Target, an anti-sigma factor antagonist from Pseudomonadota: MSIIATTKNGVFIAMPDGRLDTNTSPEAEQLIMAAIENGENKIVIDFSKTDYISSSGLRVILKTAKVLKPKNGKAALCNTNKQIHEVLEISGFLGVLKSFDSLDEAMTFVNS

Starting binder, a 112-residue nanobody (VHH): EVQLVESGGGLVQAGGSLRLSCVASGIGANLEFMAWYRQPPGNERDWVATILGDETLYADSVKGRFTVSRDNAKNTLYLQMNSLEPEDTATYYCWDVRKRIWGQGTLVTVSS

Predicted starting complex, target first:
Amino acid sequence: MSIIATTKNGVFIAMPDGRLDTNTSPEAEQLIMAAIENGENKIVIDFSKTDYISSSGLRVILKTAKVLKPKNGKAALCNTNKQIHEVLEISGFLGVLKSFDSLDEAMTFVNS
Amino acid sequence: EVQLVESGGGLVQAGGSLRLSCVASGIGANLEFMAWYRQPPGNERDWVATILGDETLYADSVKGRFTVSRDNAKNTLYLQMNSLEPEDTATYYCWDVRKRIWGQGTLVTVSS
């Protein structure tokens, strides 16, 4: 299992385990898209167990934000390691998505 | 290895348009994950736009006026800049996000 998901306080939390790359991104995408289809509109992607993200993984994040926008949903990221945070920063993702140092902060944001 | 060369900058009147080009060369050149940055005179480099596969992201300050695109056959990244304002005056750089490579920059001056 390359991704763990749970719901807490009305927030769907997806936690990629290890790598979010070409090999694991299809499962992550399917899991998140199914949750949104089933009515989840507050999504947190928690990177606390994620070591690496590729461009395929970044596309999953983008698709999540794009699908939620017309549904007035919110997405947030949290607990990125230094390398993942740098990729988000230099790619411009942090100009369009919020990233937090903790799950609690991210959950507060998507519930606000 | 990979080299990026920007061109297309110049002096343009406010309200005008320019198209910048960034030609990638060398073994391993790949335009899948690219960005445009700009550095206004006396300021830090600011993110402008990112292209990742078929997805594009834009800074709020340029959204609706600038369009990023690429032509893989020519190994060229483009930035179409419309409705230019004096505040758009900057040196524009292309950036290979994966390889962490900057181009040399092309100067855009927008006169009032």

The site was a mostly helical face of the target, where Leu58, Leu62, Ile90, Phe93 and Val96 formed a nonpolar surface alongside Ser55, Ser91 and the charged Arg59, Lys66 and Glu86. The starting nanobody met it with all three CDRs and with framework residues Tyr37 and Trp47. Residues are numbered sequentially along each chain, without an antibody numbering scheme.

All structures and binding outcomes here are computer predictions, not measurements. Each design added one mutation to the working design, meaning the best one up to that point, and was compared with it.

## Design 1: T50S

The binder's Thr50, in CDR2, lay against the target's Ser91 and hydrogen-bonded to its backbone. The T50S variant's predicted affinity was lower than that of the working design. The model could not place it reliably. Serine keeps the hydroxyl but lacks threonine's methyl group, which may have filled space and oriented the hydrogen bond. Thr50 stayed.

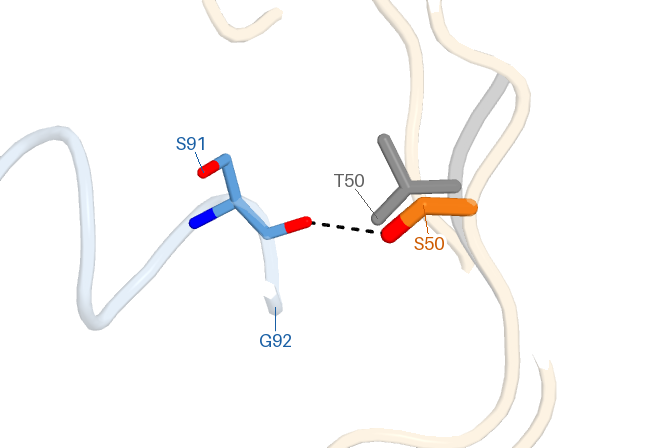
T50S beside the target's Ser91 and Gly92, with the old side chain in gray, the new one in orange and target residues in blue. Only one of the repeated predictions is pictured each time, with dashes for its possible hydrogen bonds; the discussion ignores those that don't recur across predictions.

## Design 2: T50L

T50L put a larger, nonpolar side chain at the same contact with the target's Ser91. Predicted binding deteriorated sharply, and no dependable complex emerged. Leucine has no hydroxyl to offer the backbone and probably needed more room than was available. The mutation was dropped.

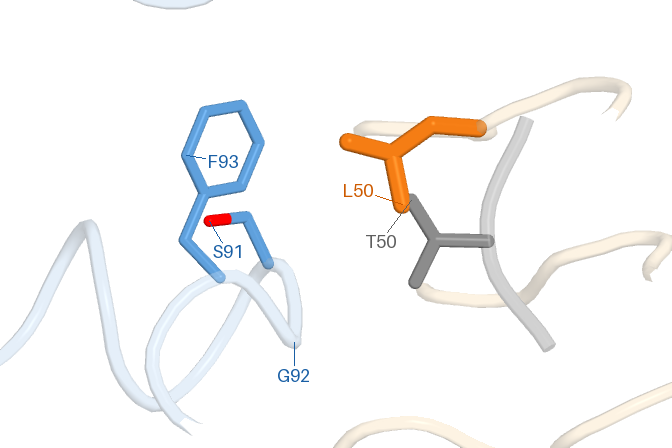
T50L with the target's Ser91, Gly92 and Phe93.

## Design 3: E55K

The binder's Glu55, in CDR2, rested on the target's Leu62 and Lys66 and formed a salt bridge with the lysine. Once E55K was made, the modelled interaction was weakened. The binding geometry became uncertain, but the reversal would be expected to turn attraction to Lys66 into repulsion. Glu55 was retained.

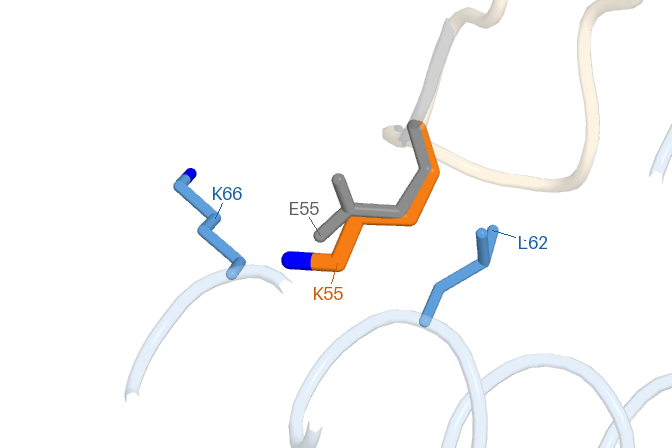
E55K near the target's Leu62 and Lys66.

## Design 4: L57K

The binder's Leu57, also in CDR2, sat on the target's Leu62, Phe93 and Val96. Carrying L57K, the predicted complex appeared far less stable than the working design's, and its arrangement was unresolved. Burying a charge among these nonpolar side chains would likely cost water contacts that the target could not replace. Leu57 stayed.

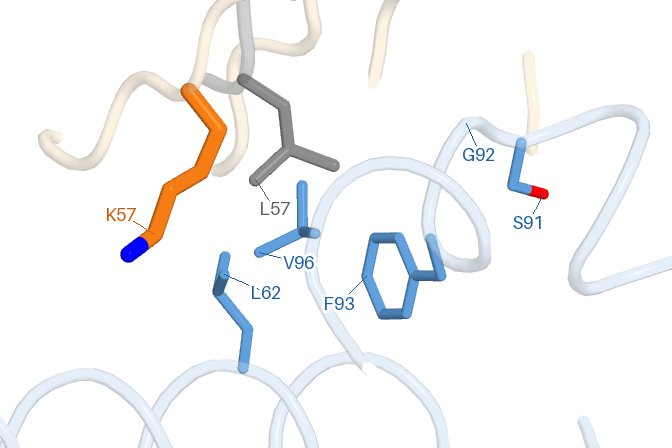
L57K among the target's Leu62, Ser91, Gly92, Phe93 and Val96.

## Design 5: G53Y

The binder's Gly53, in CDR2, only grazed the target's Arg59. The G53Y variant's computed affinity was higher than that of the working design.

The tyrosine lay against the target's Ser55 and Arg59 and hydrogen-bonded to Ser55 and Ser56. The target's Arg59 also changed salt-bridge partners, from the binder's Glu32 to its Asp54, and the binder's Leu52 reached the target's Leu62. A ring with a hydroxyl probably suited this polar edge, covering surface that glycine had left open, though the neighboring shifts may have contributed. G53Y entered the working design.

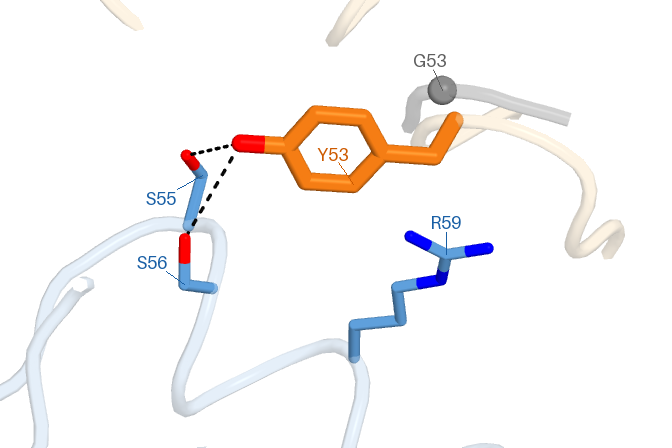
G53Y with the target's Ser55, Ser56 and Arg59.

## Design 6: F33V

The binder's Phe33, in CDR1, pressed against the target's Ser55, Leu58 and Ser91. With F33V, predicted binding fell steeply. Valine made only a glancing contact with Ser55. Although nonpolar, it was apparently too short to fill the ring's place between Leu58 and Ser91. Phe33 was kept.

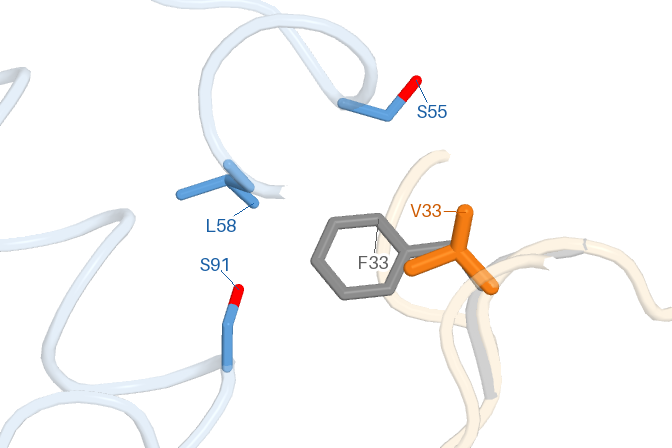
F33V with the target's Ser55, Leu58 and Ser91.

## Design 7: R100Y

The binder's Arg100, in CDR3, formed a salt bridge with the target's Glu86 and leaned on Ile90. Making R100Y weakened the computed interaction. Tyrosine still touched Ile90, but the salt bridge was gone, as was a contact between the binder's Trp47 and the target's Gly95. The lost charge pair was the likeliest cause, and Arg100 stayed.

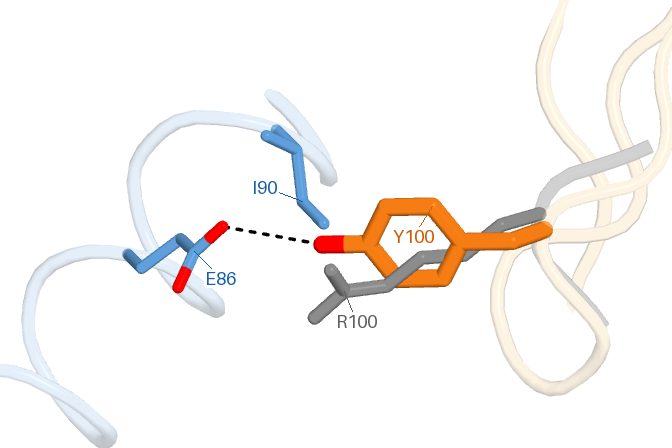
R100Y beside the target's Glu86 and Ile90.

## Design 8: W95K

The binder's Trp95, in CDR3, hydrogen-bonded to the backbone of the target's Ile90. With W95K, the modelled complex appeared less stable than the working design's. Lysine hardly reached Ile90, and the binder's Leu52 came away from the target's Leu62. The rigid indole probably held its donor in position as a flexible lysine could not. The mutation was set aside.

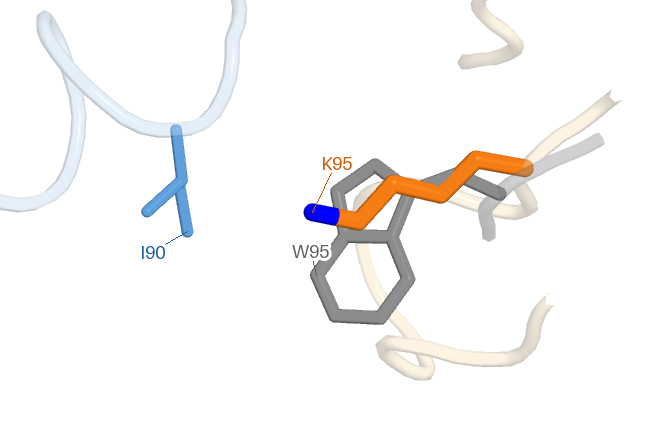
W95K next to the target's Ile90.

## Design 9: L57K

L57K was made again, now alongside Tyr53, with the binder's Leu57 still seated on the target's Leu62, Phe93 and Val96. The variant's predicted affinity was far below that of the working design, and no trustworthy structure resulted. The tyrosine evidently did not offset the presumed cost of a charge on this patch. Leu57 remained.

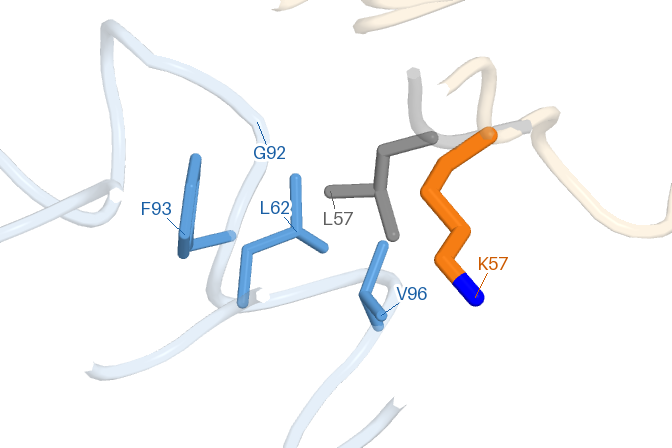
L57K with the target's Leu62, Gly92, Phe93 and Val96.

## Design 10: V97I

The binder's Val97, in CDR3, packed against the target's Ile90 and Ser91. With V97I, predicted binding held roughly steady. Isoleucine touched the same residues, so its extra carbon seemed to be tolerated without adding anything useful. The contact between the binder's Leu52 and the target's Leu62 disappeared here too, suggesting that it mattered little. The working design kept Val97.

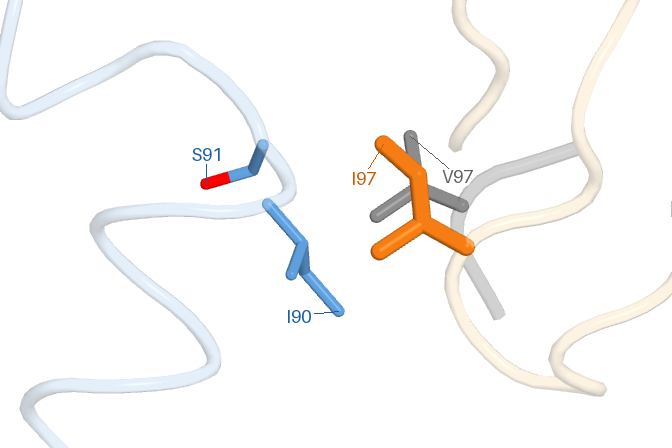
V97I against the target's Ile90 and Ser91.

## Design 11: L52A

The binder's Leu52, in CDR2, contacted the target's Ser55, Leu58, Arg59 and Leu62. Once L52A was made, the predicted interaction was severely undermined. The model found no convincing placement for the nanobody. Trimming leucine to a methyl group probably left a gap against the target's helix, and Leu52 was retained.

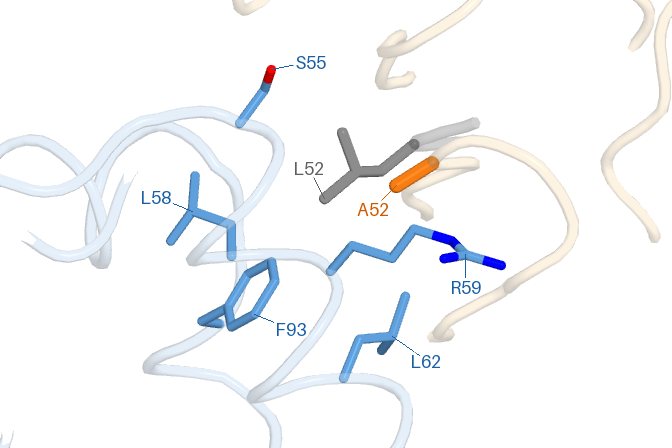
L52A with the target's Ser55, Leu58, Arg59, Leu62 and Phe93.

## Design 12: F33Q

F33Q replaced the binder's ring on the target's Ser55, Leu58 and Ser91 with a polar amide. Carrying it, the computed complex appeared much less stable, with no well-defined geometry. Glutamine is longer than valine, but neither supplies a broad nonpolar face, which this spot seemed to need. Phe33 stayed.

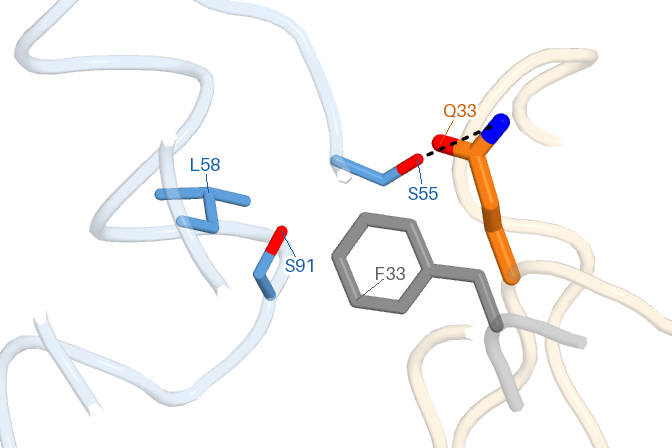
F33Q with the target's Ser55, Leu58 and Ser91.

## Design 13: T50H

In the working design, the binder's Thr50 still hydrogen-bonded to the backbone of the target's Ser91. The T50H variant's predicted affinity was far lower, and its position on the target was uncertain. Histidine can donate a hydrogen bond, but its ring was probably too bulky so close to the backbone. It was not adopted.

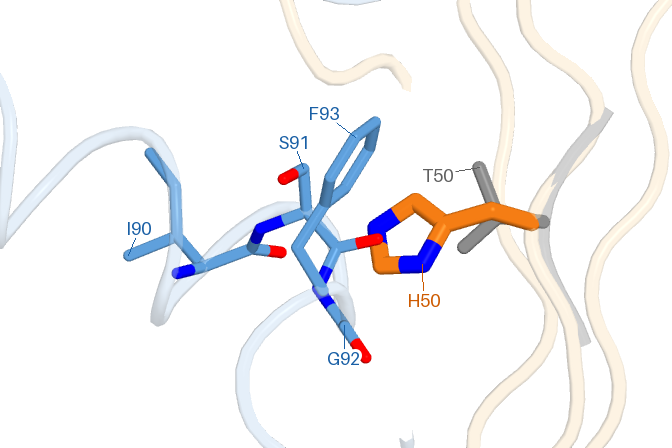
T50H, laid onto the earlier design's pose, with the target's Ile90, Ser91, Gly92 and Phe93.

## Design 14: T50L

T50L was repeated with Tyr53 present, removing the binder's hydroxyl from beside the target's Ser91. Modelled binding deteriorated greatly, again without a reliable complex. Together, the serine, histidine and leucine variants suggested that position 50 needed both a hydroxyl and threonine's compact, branched shape. Thr50 was kept.

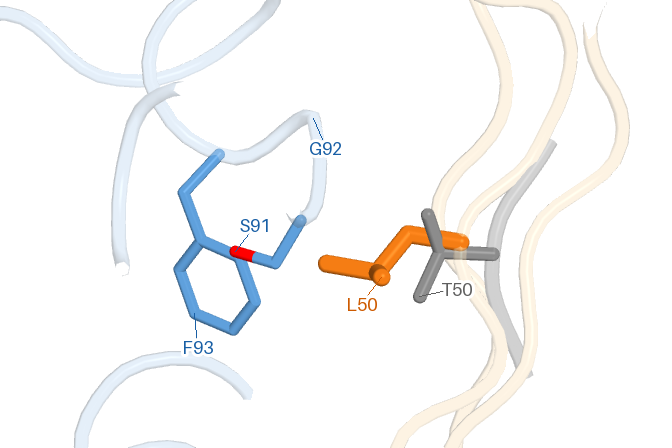
T50L, laid onto the earlier design's pose, with the target's Ser91, Gly92 and Phe93.

## Design 15: R98W

The binder's Arg98, in CDR3, hydrogen-bonded to the target's Ser55. Once R98W was made, the predicted interaction was greatly strengthened.

Tryptophan kept a hydrogen bond to Ser55 and also settled against the target's Ser54, Leu58 and Val87. The indole probably suited this spot because it combines a donor with a large nonpolar face, and the arginine's charge had formed no salt bridge with the target.

Other binder residues adjusted. Glu32 gained a hydrogen bond to the target's Ser55 while Tyr53 lost its own, Phe33 traded contact with the target's Ser55 for Phe93, and Trp95 now packed against the target's Ile90. R98W joined G53Y in the working design.

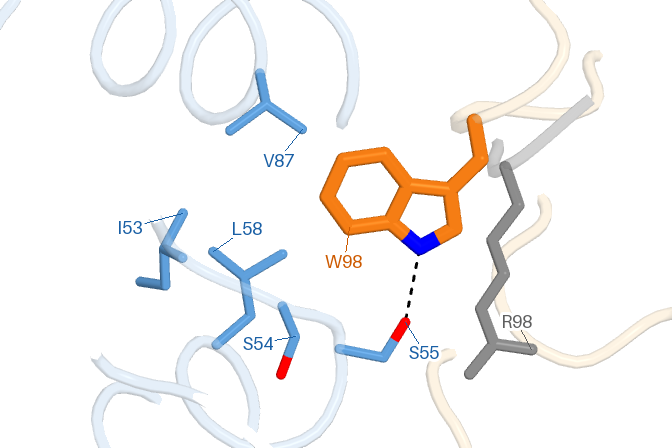
R98W with the target's Ile53, Ser54, Ser55, Leu58 and Val87.

## Design 16: Y58R

The binder's Tyr58, in CDR2, merely brushed the target's Val96. Carrying Y58R, the predicted complex appeared about as stable as the working design's. Arginine's contact with Val96 was just as faint, so the position was probably too peripheral for the change to matter. Tyr58 remained.

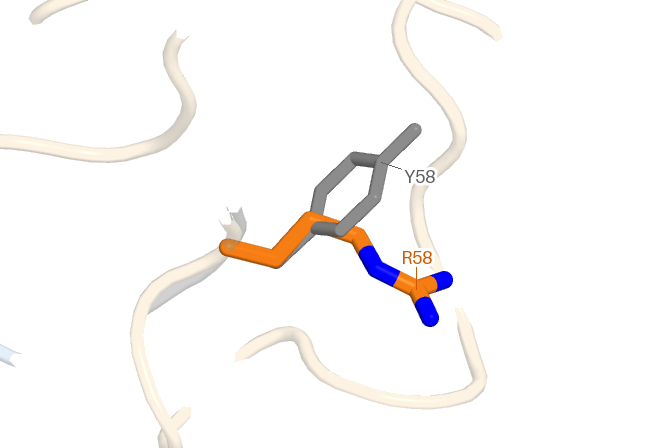
Y58R, with no target residue close enough to be drawn.

## Design 17: L57M

L57M exchanged the binder's leucine on the target's Leu62, Phe93 and Val96 for a longer, unbranched side chain. The variant's computed affinity was higher than that of the working design.

Methionine kept those contacts and added the target's Gly92, while the binder's Leu52 came to rest on the target's Phe93. Methionine is flexible like lysine but uncharged, so it could probably mold to the patch without the cost of burying a charge. L57M was carried forward.

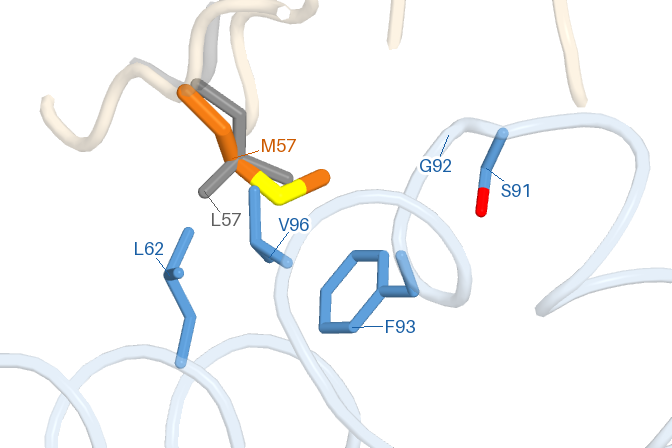
L57M among the target's Leu62, Ser91, Gly92, Phe93 and Val96.

## The final design

The best design overall combined G53Y, L57M and R98W. It was predicted to bind far better than the starting nanobody, and its interface was modelled with confidence.

Final sequence: EVQLVESGGGLVQAGGSLRLSCVASGIGANLEFMAWYRQPPGNERDWVATILYDETMYADSVKGRFTVSRDNAKNTLYLQMNSLEPEDTATYYCWDVWKRIWGQGTLVTVSS

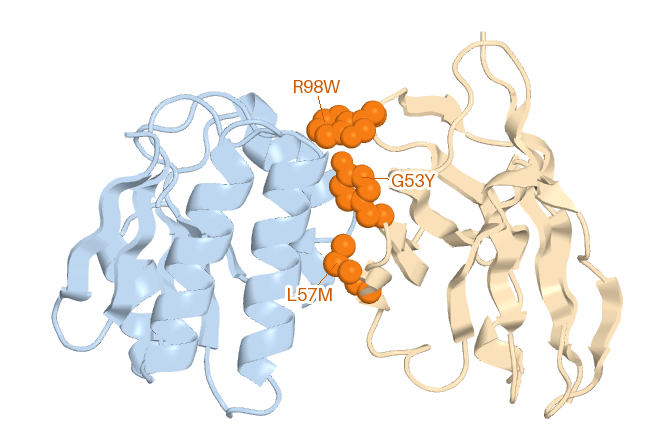
The whole final complex, with the target in pale blue, the binder in pale orange and the side chains that differ from the start as orange spheres.

## What the target wants from a binder

The predictions favored full coverage of the target's nonpolar surface. That meant the binder's Phe33 and Leu52 over the target's Leu58 and Phe93, and an uncharged, nonpolar side chain at binder position 57, preferably methionine, over the target's Leu62, Phe93 and Val96. Aromatics that could also hydrogen-bond were favored near the target's Ser55: tryptophan at binder position 98, reaching Leu58 and Val87, and tyrosine at 53, lying against Arg59.

The target's backbone at Ile90 and Ser91 called for well-placed hydrogen-bond donors, supplied by the binder's Trp95 and Thr50, and by Tyr37, which was never varied. At the edges, the predictions favored complementary charges, with the binder's Glu55 facing the target's Lys66 and its Arg100 facing Glu86. Binder position 97 accepted valine or isoleucine, and 58 accepted tyrosine or arginine.

The predictions argued against shrinking the binder's side chains at 33 or 52, placing a polar group at 33 or lysine at 57 or 95, replacing Thr50 with something smaller or bulkier, and breaking either of the tested salt bridges.